Q: The target is a cyclase from Actinomadura: MGTITESVNVTVPVAVAYRQWTRSETFPRFMAGVREVRRIDEATTRWAARGGGVVREFDVTVVERLPQERIAWTSPDGPLHSGVVTFRRLDATTARVTVRLEFDPERIAARTGDRAGALTRRLKGDLQRFKRLVEGRARDVDGVTV

The starting minibinder is: SEAQIRKDVASLEEYVRELRQAARDGRLKEFDRDEIDETRDVFELLLEEVRDPEVRRRLERAQAEFLRILA

Co-folded model of the target and the binder:
């Protein structure tokens, strides 16, 4: 099992960052390649995502949810096996969001290049898009137009 | 499975159409280089696994166009 870990600081309170992450309908807005996320039941969503030119459907099941602290999930049939997002309060208006992903290198077929590096770059990009999304929404709540 | 390979080939054909349109529009730079590299690898993996000759020809045609656009 391989792992990657990336963080981003967001200029919103930790509660706001956590709440944004729980809104599963917004994942397509910031996760590259994710086309659709729909709810199956209270803990499980079905994802449709394109990677490497092919579309995969898979389920993601939340296995732990600690308000404002962490969300853990598993997706044994998905492209990534499992993950955890943690939220750390830095101050009243700033939080750190850290994502750790676990993946099976054999499931991510790579004949050339650095698959761990490519996943790291994708995760970094997704987190930057998450930062822009959540910081834009916070400005809307404070009366600032997007 | 051969059914999954057929679906994958259809998806790759769609991806190549998007790439072709972007090339016509001068927008190839909008495509993620890591995704392009991954797609190159997916073509090669599927060519090793495909058994149906008709599906193989579709896959080979899509790969050839993919490579021409990126040349």
């Amino acid at each position: 099992m391989g792992t990657i870990t990336e963080s981003v600081n967001v200029t919103v309170p930790v509660a706001v960052a956590y709440r944004q992450w729980t809104r599963s309908e917004t994942f397509p807005r910031f996760m590259a390649g994710v086309r659709e996320v729909r709810r199956i039941d209270e803990a499980t969503t079905r994802w449709a995502a394109r990677g490497g030119g092919v579309v995969r459907e898979f389920d993601v099941t939340v296995v732990e949810r600690l308000p404002q602290e962490r969300i853990a999930w598993t997706s044994p049939d998905g492209p990534l096996h499992s993950g955890v997002v943690t939220f750390r309060r830095l101050d009243a208006t700033t939080a750190r969001v850290t994502v750790r992903l676990e993946f099976d290198p054999e499931r991510i077929a790579a004949r050339t290049g650095d698959r761990a590096g490519a996943l790291t770059r994708r995760l970094k990009g997704d987190l930057q898009r998450f930062k822009r999304l959540v910081e834009g929404r916070a400005r809307d709540v404070d009366g600032v137009t997007v | 499975s051969e059914a999954q390979i057929r679906k994958d080939v259809a998806s790759l054909e769609e991806y190549v159409r998007e790439l072709r349109q972007a090339a016509r529009d001068g927008r190839l730079k909008e495509f993620d280089r890591d995704e392009i590299d991954e797609t190159r690898d997916v073509f090669e993996l599927l060519l090793e696994e495909v058994r149906d000759p008709e599906v193989r020809r579709r896959l080979e045609r899509a790969q050839a166009e993919f490579l021409r656009i990126l040349a």

A: All structures and outcomes discussed here are computed, not measured.

Q: The first design has S11E, E35Y and D41N. Binder S11 rests against target V54, E35 hydrogen-bonds to the target's G52 backbone and pairs with its R122, and D41 hydrogen-bonds to its T112. Would the predicted grip loosen?

A: Yes, greatly, and no reliable pose emerges. Removing acids that face an arginine-rich surface may be costly, but the mutations can't be judged separately.

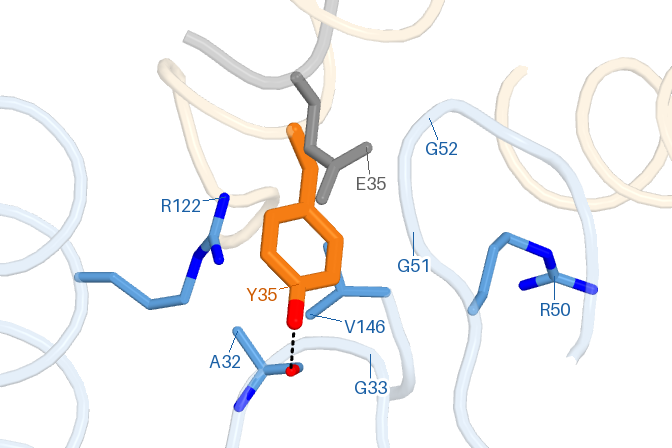
E35Y near target G52 and R122, with the old side chain gray, the new one orange and target residues blue. In every panel, a dashed line is a polar contact in that particular model; the text counts only contacts that most of the models share.

Q: What is the expected binding outcome of L12H, E35R and E44Y? L12 lies against target G53 and V54, while E35 and E44 form salt bridges with target R122 and R111.

A: Probably much diminished binding, with no dependable placement. Both acids are gone, and an arginine at binder position 35 could repel target R122.

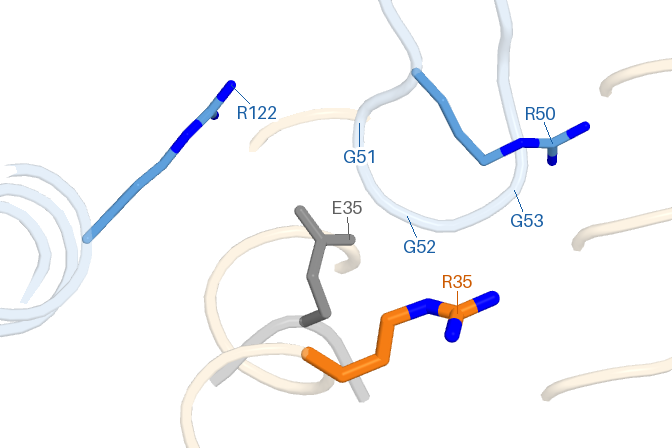
E35R with target G52, G53 and R122.

Q: Y15 contacts target R50 and G53, E18 pairs with that R50, and E35 with target R122. What would you expect Y15T, E18Q and E35Q to do to binding?

A: Probably weaken it. T15 still touches G53 and hydrogen-bonds to R50, and Q35 keeps the bond to target G52, but both salt bridges vanish. Hydrogen bonds gained elsewhere apparently don't compensate.

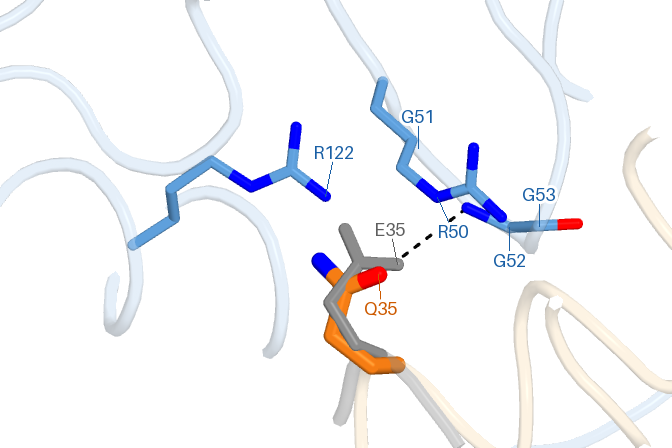
E35Q with target R50, G52 and R122.

Q: Do L12Y, E35D and E38D destabilize the modelled complex? L12 touches target G53 and V54, E35 reaches target G52 and R122, and E38 lies against target G52 and pairs with R115 and R122.

A: Yes, severely, leaving no credible pose. Charge is conserved, so the shorter acids or the bulkier residue at binder position 12 may fit poorly.

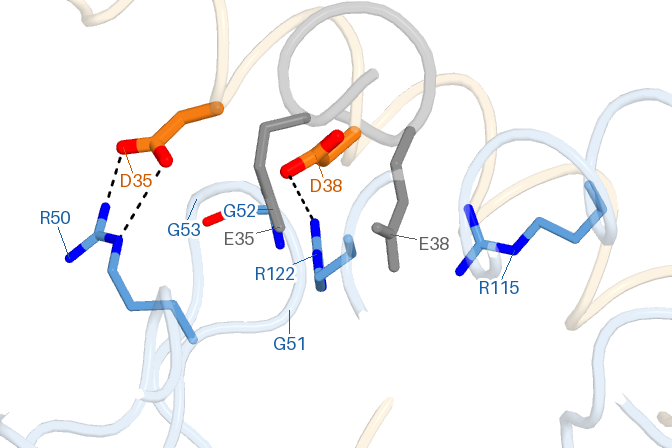
E38D and E35D with target G52, R115 and R122.

Q: D34 touches target A118 and pairs with R121, while E35 and E38 share target R122. Does a design with D34N, E35K and E38Q lose predicted affinity?

A: Yes, a great deal, and its position becomes uncertain. This acidic cluster on the binder's second helix turns net positive, which likely suits the target's arginines badly.

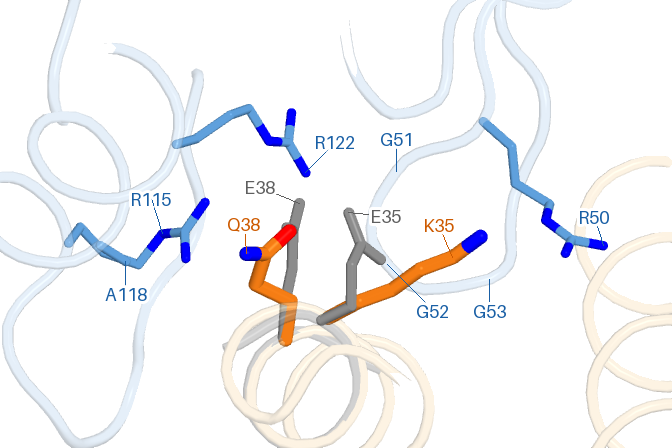
E38Q and E35K, overlaid on the parent's pose, with target R115, A118 and R122.

Q: Can I order S11Y, Y15E and V42L and expect to keep binding? S11 touches target V54, Y15 target R50 and G53, and V42 target G52.

A: No, predicted binding drops sharply, with no trustworthy pose. Larger side chains may crowd the target's glycine loop, and losing the binder's aromatic ring may matter too.

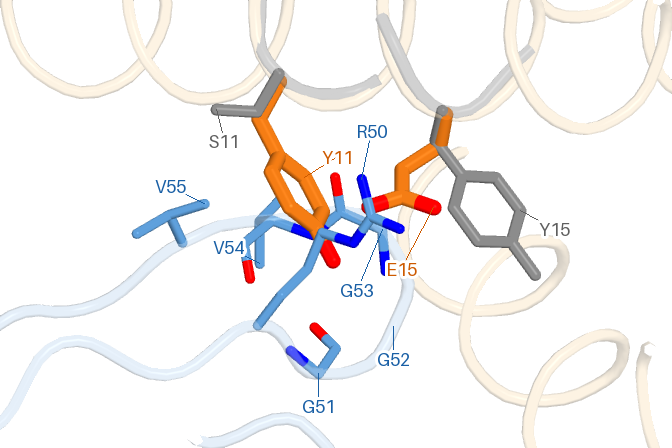
S11Y and Y15E, overlaid on the parent's pose, with target R50, G53 and V54.

Q: With Y15Q, E35Q and E38L, would the predicted grip slip? Y15 lies against target R50 and G53, E35 pairs with target R122, and E38 with both R115 and R122.

A: Yes, badly, and no convincing complex forms. The earlier design with E35Q kept a pose, so E38L or the different replacement for Y15 may account for the steeper fall.

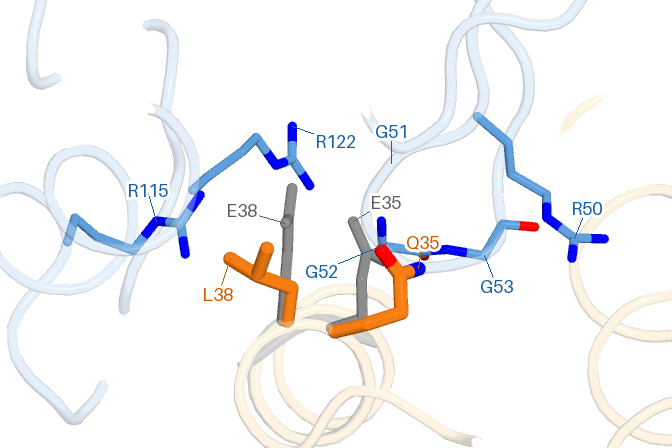
E38L and E35Q, overlaid on the parent's pose, with target G52, R115 and R122.

Q: What binding outcome is expected from S11E, L12F and E38L? S11 and L12 touch target V54, and E38 pairs with target R115 and R122.

A: Probably far weaker binding, without a reliable pose. Leucine can't form E38's salt bridges, and phenylalanine may be too large at binder position 12.

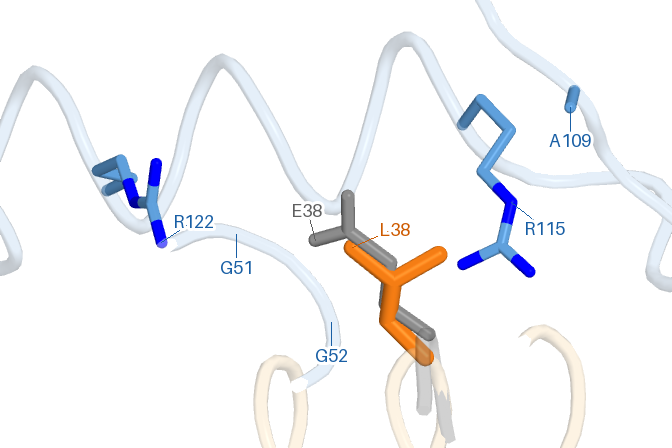
E38L with target G52, R115 and R122.

Q: T39 touches target G52 and hydrogen-bonds to the G53 backbone, V42 also touches G52, and E65 has no steady target contact. What would you expect from T39A, V42N and E65T?

A: Probably stronger binding, so this becomes the parent. A39 still touches target G52, while N42 hydrogen-bonds to the backbone of target G51 and G52 and rests against V54. T65 stays off the interface. Glycines leave their backbone accessible, which plausibly suits asparagine's amide, though no mutation is isolated here.

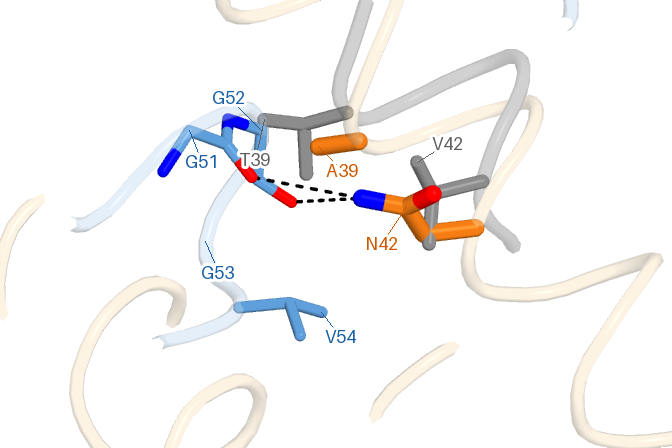
V42N and T39A with target G51, G52, G53 and V54.

Q: In this parent, Y15 touches target G53, E38 touches G51 and G52 and pairs with R122, and D41 hydrogen-bonds to the target's R111 backbone. Do Y15H, E38F and D41L make the modelled association less stable?

A: Yes, much less. H15 hydrogen-bonds to target R50, F38 meets target A110 and A118, and L41 meets A110 and R111. These hydrophobic contacts seem a poor exchange for the acids' polar bonds.

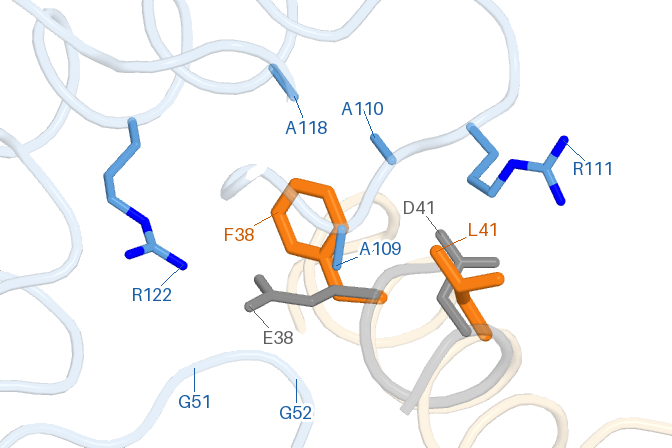
E38F and D41L with target A110, R111, A118 and R122.

Q: S11 touches target V54, L12 lies against G53 and V54 with a backbone hydrogen bond to G53, and D34 pairs with target R121. Do S11Q, L12R and D34E cost predicted affinity?

A: Yes, heavily, and no dependable pose remains. Histidine, tyrosine, phenylalanine and now arginine at binder position 12 all accompany large losses. That suggests leucine fits closely, although it never changes alone.

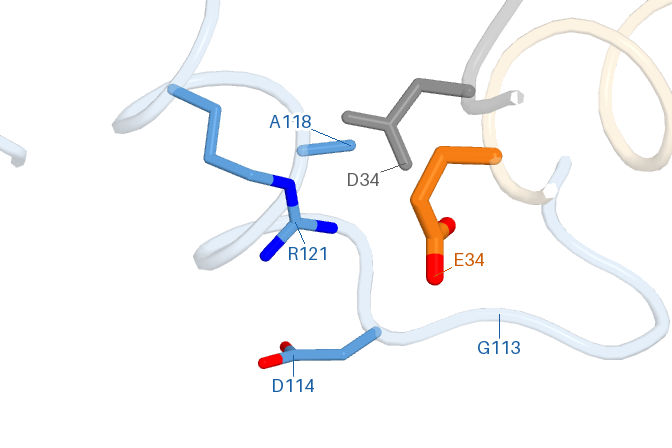
D34E, overlaid on the parent's pose, with target A118 and R121.

Q: Can I order E35D, L45R and R68A and expect binding to hold? E35 bonds to the target's G52 backbone and R122, L45 touches target R111, and R68 has no steady target contact.

A: Yes, binding should improve, and this becomes the parent. D35 keeps the G52 bond but loses the salt bridge, R45 sits near the like-charged target R56, and A68 makes no steady contact. None of that explains the gain. New hydrogen bonds from binder D37 and D41 to target T112 may contribute.

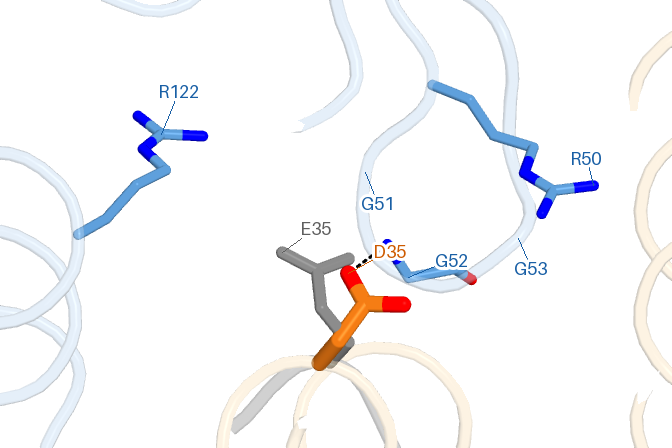
E35D with target G52 and R122.

Q: Now Y15 touches target R50 and G53, F31 has no steady target contact, and E38 lies against target G51, G52 and R115, pairing with that arginine. Would Y15F, F31E and E38G loosen the predicted grip?

A: Yes. F15 keeps the tyrosine's contacts, E31 grazes target G125 and R129, and G38 only brushes G52. Binder D41 also loses its salt bridge to R115, and N42 its bond to target G51. Removing the glutamate seems the likeliest cause.

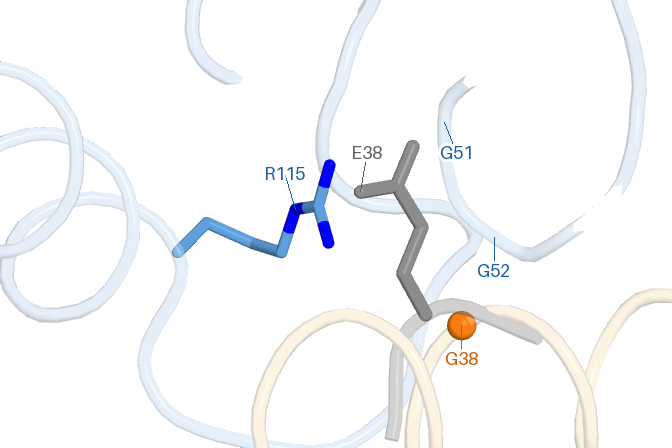
E38G with target G51, G52 and R115.

Q: What is the expected outcome of E18D, N42D and E44Q? E18 pairs with target R50, N42 bonds to the target's G51 and G52 backbone, and E44 touches target R111.

A: Probably greatly diminished binding. D18 and Q44 have no steady contact. D42 pairs with target R56 and bonds to the G53 backbone instead, and binder D35 loses its bond to G52. Aspartate lacks asparagine's hydrogen-bond donor, which may rearrange the fit along this loop.

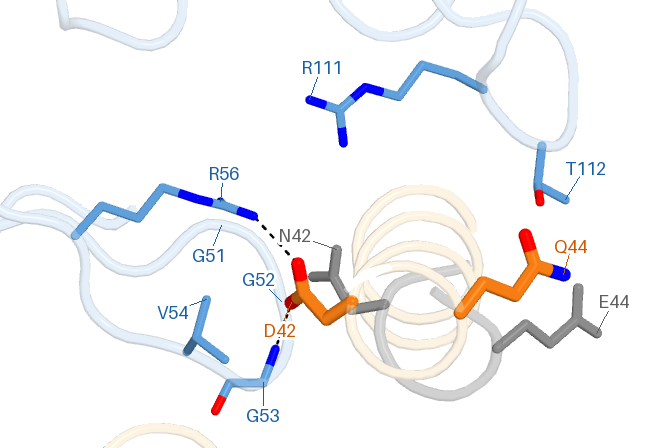
N42D and E44Q with target G51, G52, R56 and R111.

Q: Q4 grazes target V55 and R56, D41 hydrogen-bonds to target R111 and T112 and pairs with R115, and E48 pairs with R111. What would you expect Q4N, D41N and E48P to do?

A: Probably weaken binding. N4 and P48 have no steady contact, and N41 only skims target A109, A110 and R111. The binder seems to lose its hold on that loop, and proline may also disturb the binder's helix.

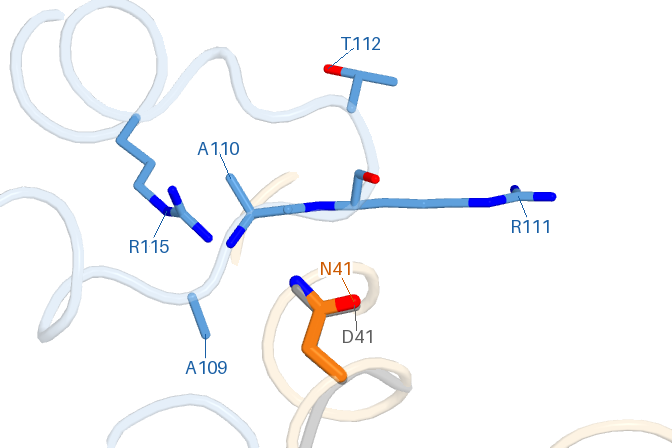
D41N with target A110, R111, T112 and R115.

Q: Do D35E, D37S and E44R destabilize the modelled complex? D35 bonds to the target's G52 backbone, D37's backbone bonds to target T112, and E44 touches target R111.

A: Yes, it becomes less stable. E35 regains the salt bridge to target R122, but S37 only brushes T112 and R44 faces the like-charged R111. Binder D41 loses its bonds to the backbone of R111 and T112, suggesting that repulsion unsettles this loop.

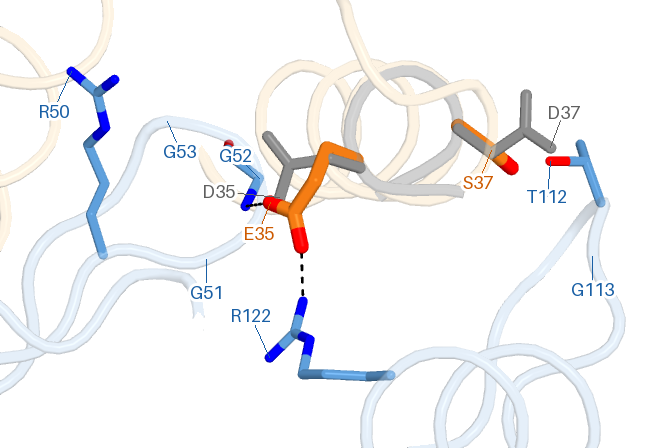
D35E and D37S with target G52, T112 and R122.

Q: E38 touches target G51 and G52 and pairs with R115, A39 touches G52, and N42 bonds to the backbone of both glycines. Do E38D, A39L and N42Q lose predicted affinity?

A: Yes, a lot. D38 keeps the salt bridge but leaves the glycines, L39 only grazes target G52 and G53, and Q42 bonds to G52 but no longer G51. Side-chain length appears to matter here even when the chemistry is conserved.

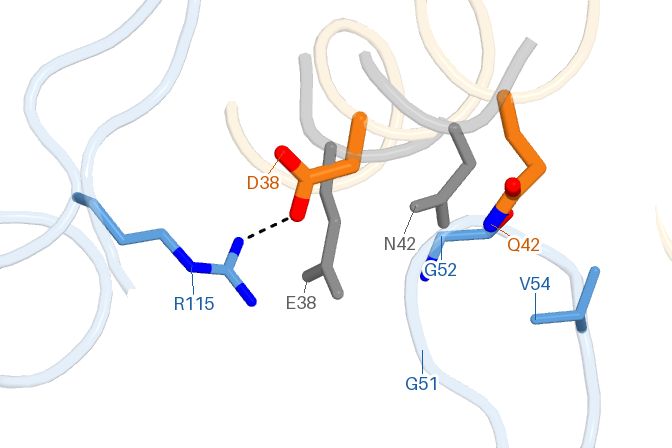
E38D and N42Q with target G51, G52, V54 and R115.

Q: Which design is best overall?

A: The one carrying T39A, V42N and E65T together with E35D, L45R and R68A. It is predicted to bind far better than the start, with a confidently modelled interface.

Its sequence is: SEAQIRKDVASLEEYVRELRQAARDGRLKEFDRDDIDEARDNFERLLEEVRDPEVRRRLERAQATFLAILA

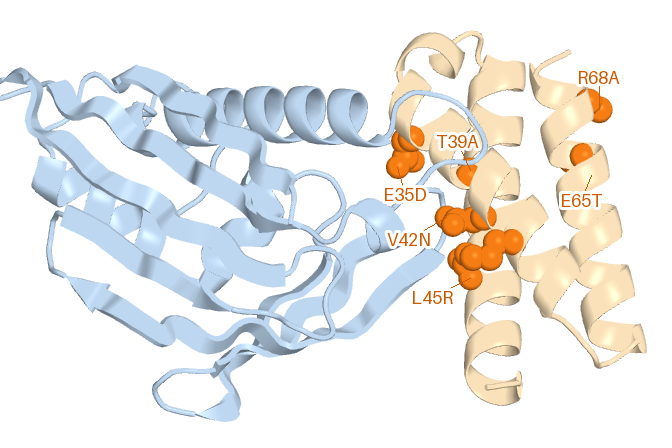
The final complex, with the target pale blue, the binder pale orange and side chains that differ from the start as orange spheres.

Q: What does this target want from a binder?

A: The predictions favor a close fit around the target's G51–G53 loop, though mutations always come in groups, so each preference is an inference. On the binder, that means leucine at 12, an aromatic ring at 15, a small side chain at 39, and N42 and D35 bonding to the target's backbone.

Around that loop, they favor acids facing the target's arginines. Binder E38 and D41 pair with target R115, and D41 also holds the target's R111–T112 loop. At the edges, binder D8, E14, E18, D34 and E48 pair with target R56, R35, R50, R121 and R111, respectively.

The predictions argue against bulky replacements at binder positions 11, 12 and 39, positive charge at 35 or 44, and replacing E38, D41 or N42 even with close relatives. Charge pairing alone isn't a sufficient guide, since the best design gives up the salt bridge from binder position 35 and tolerates its R45 near target R56.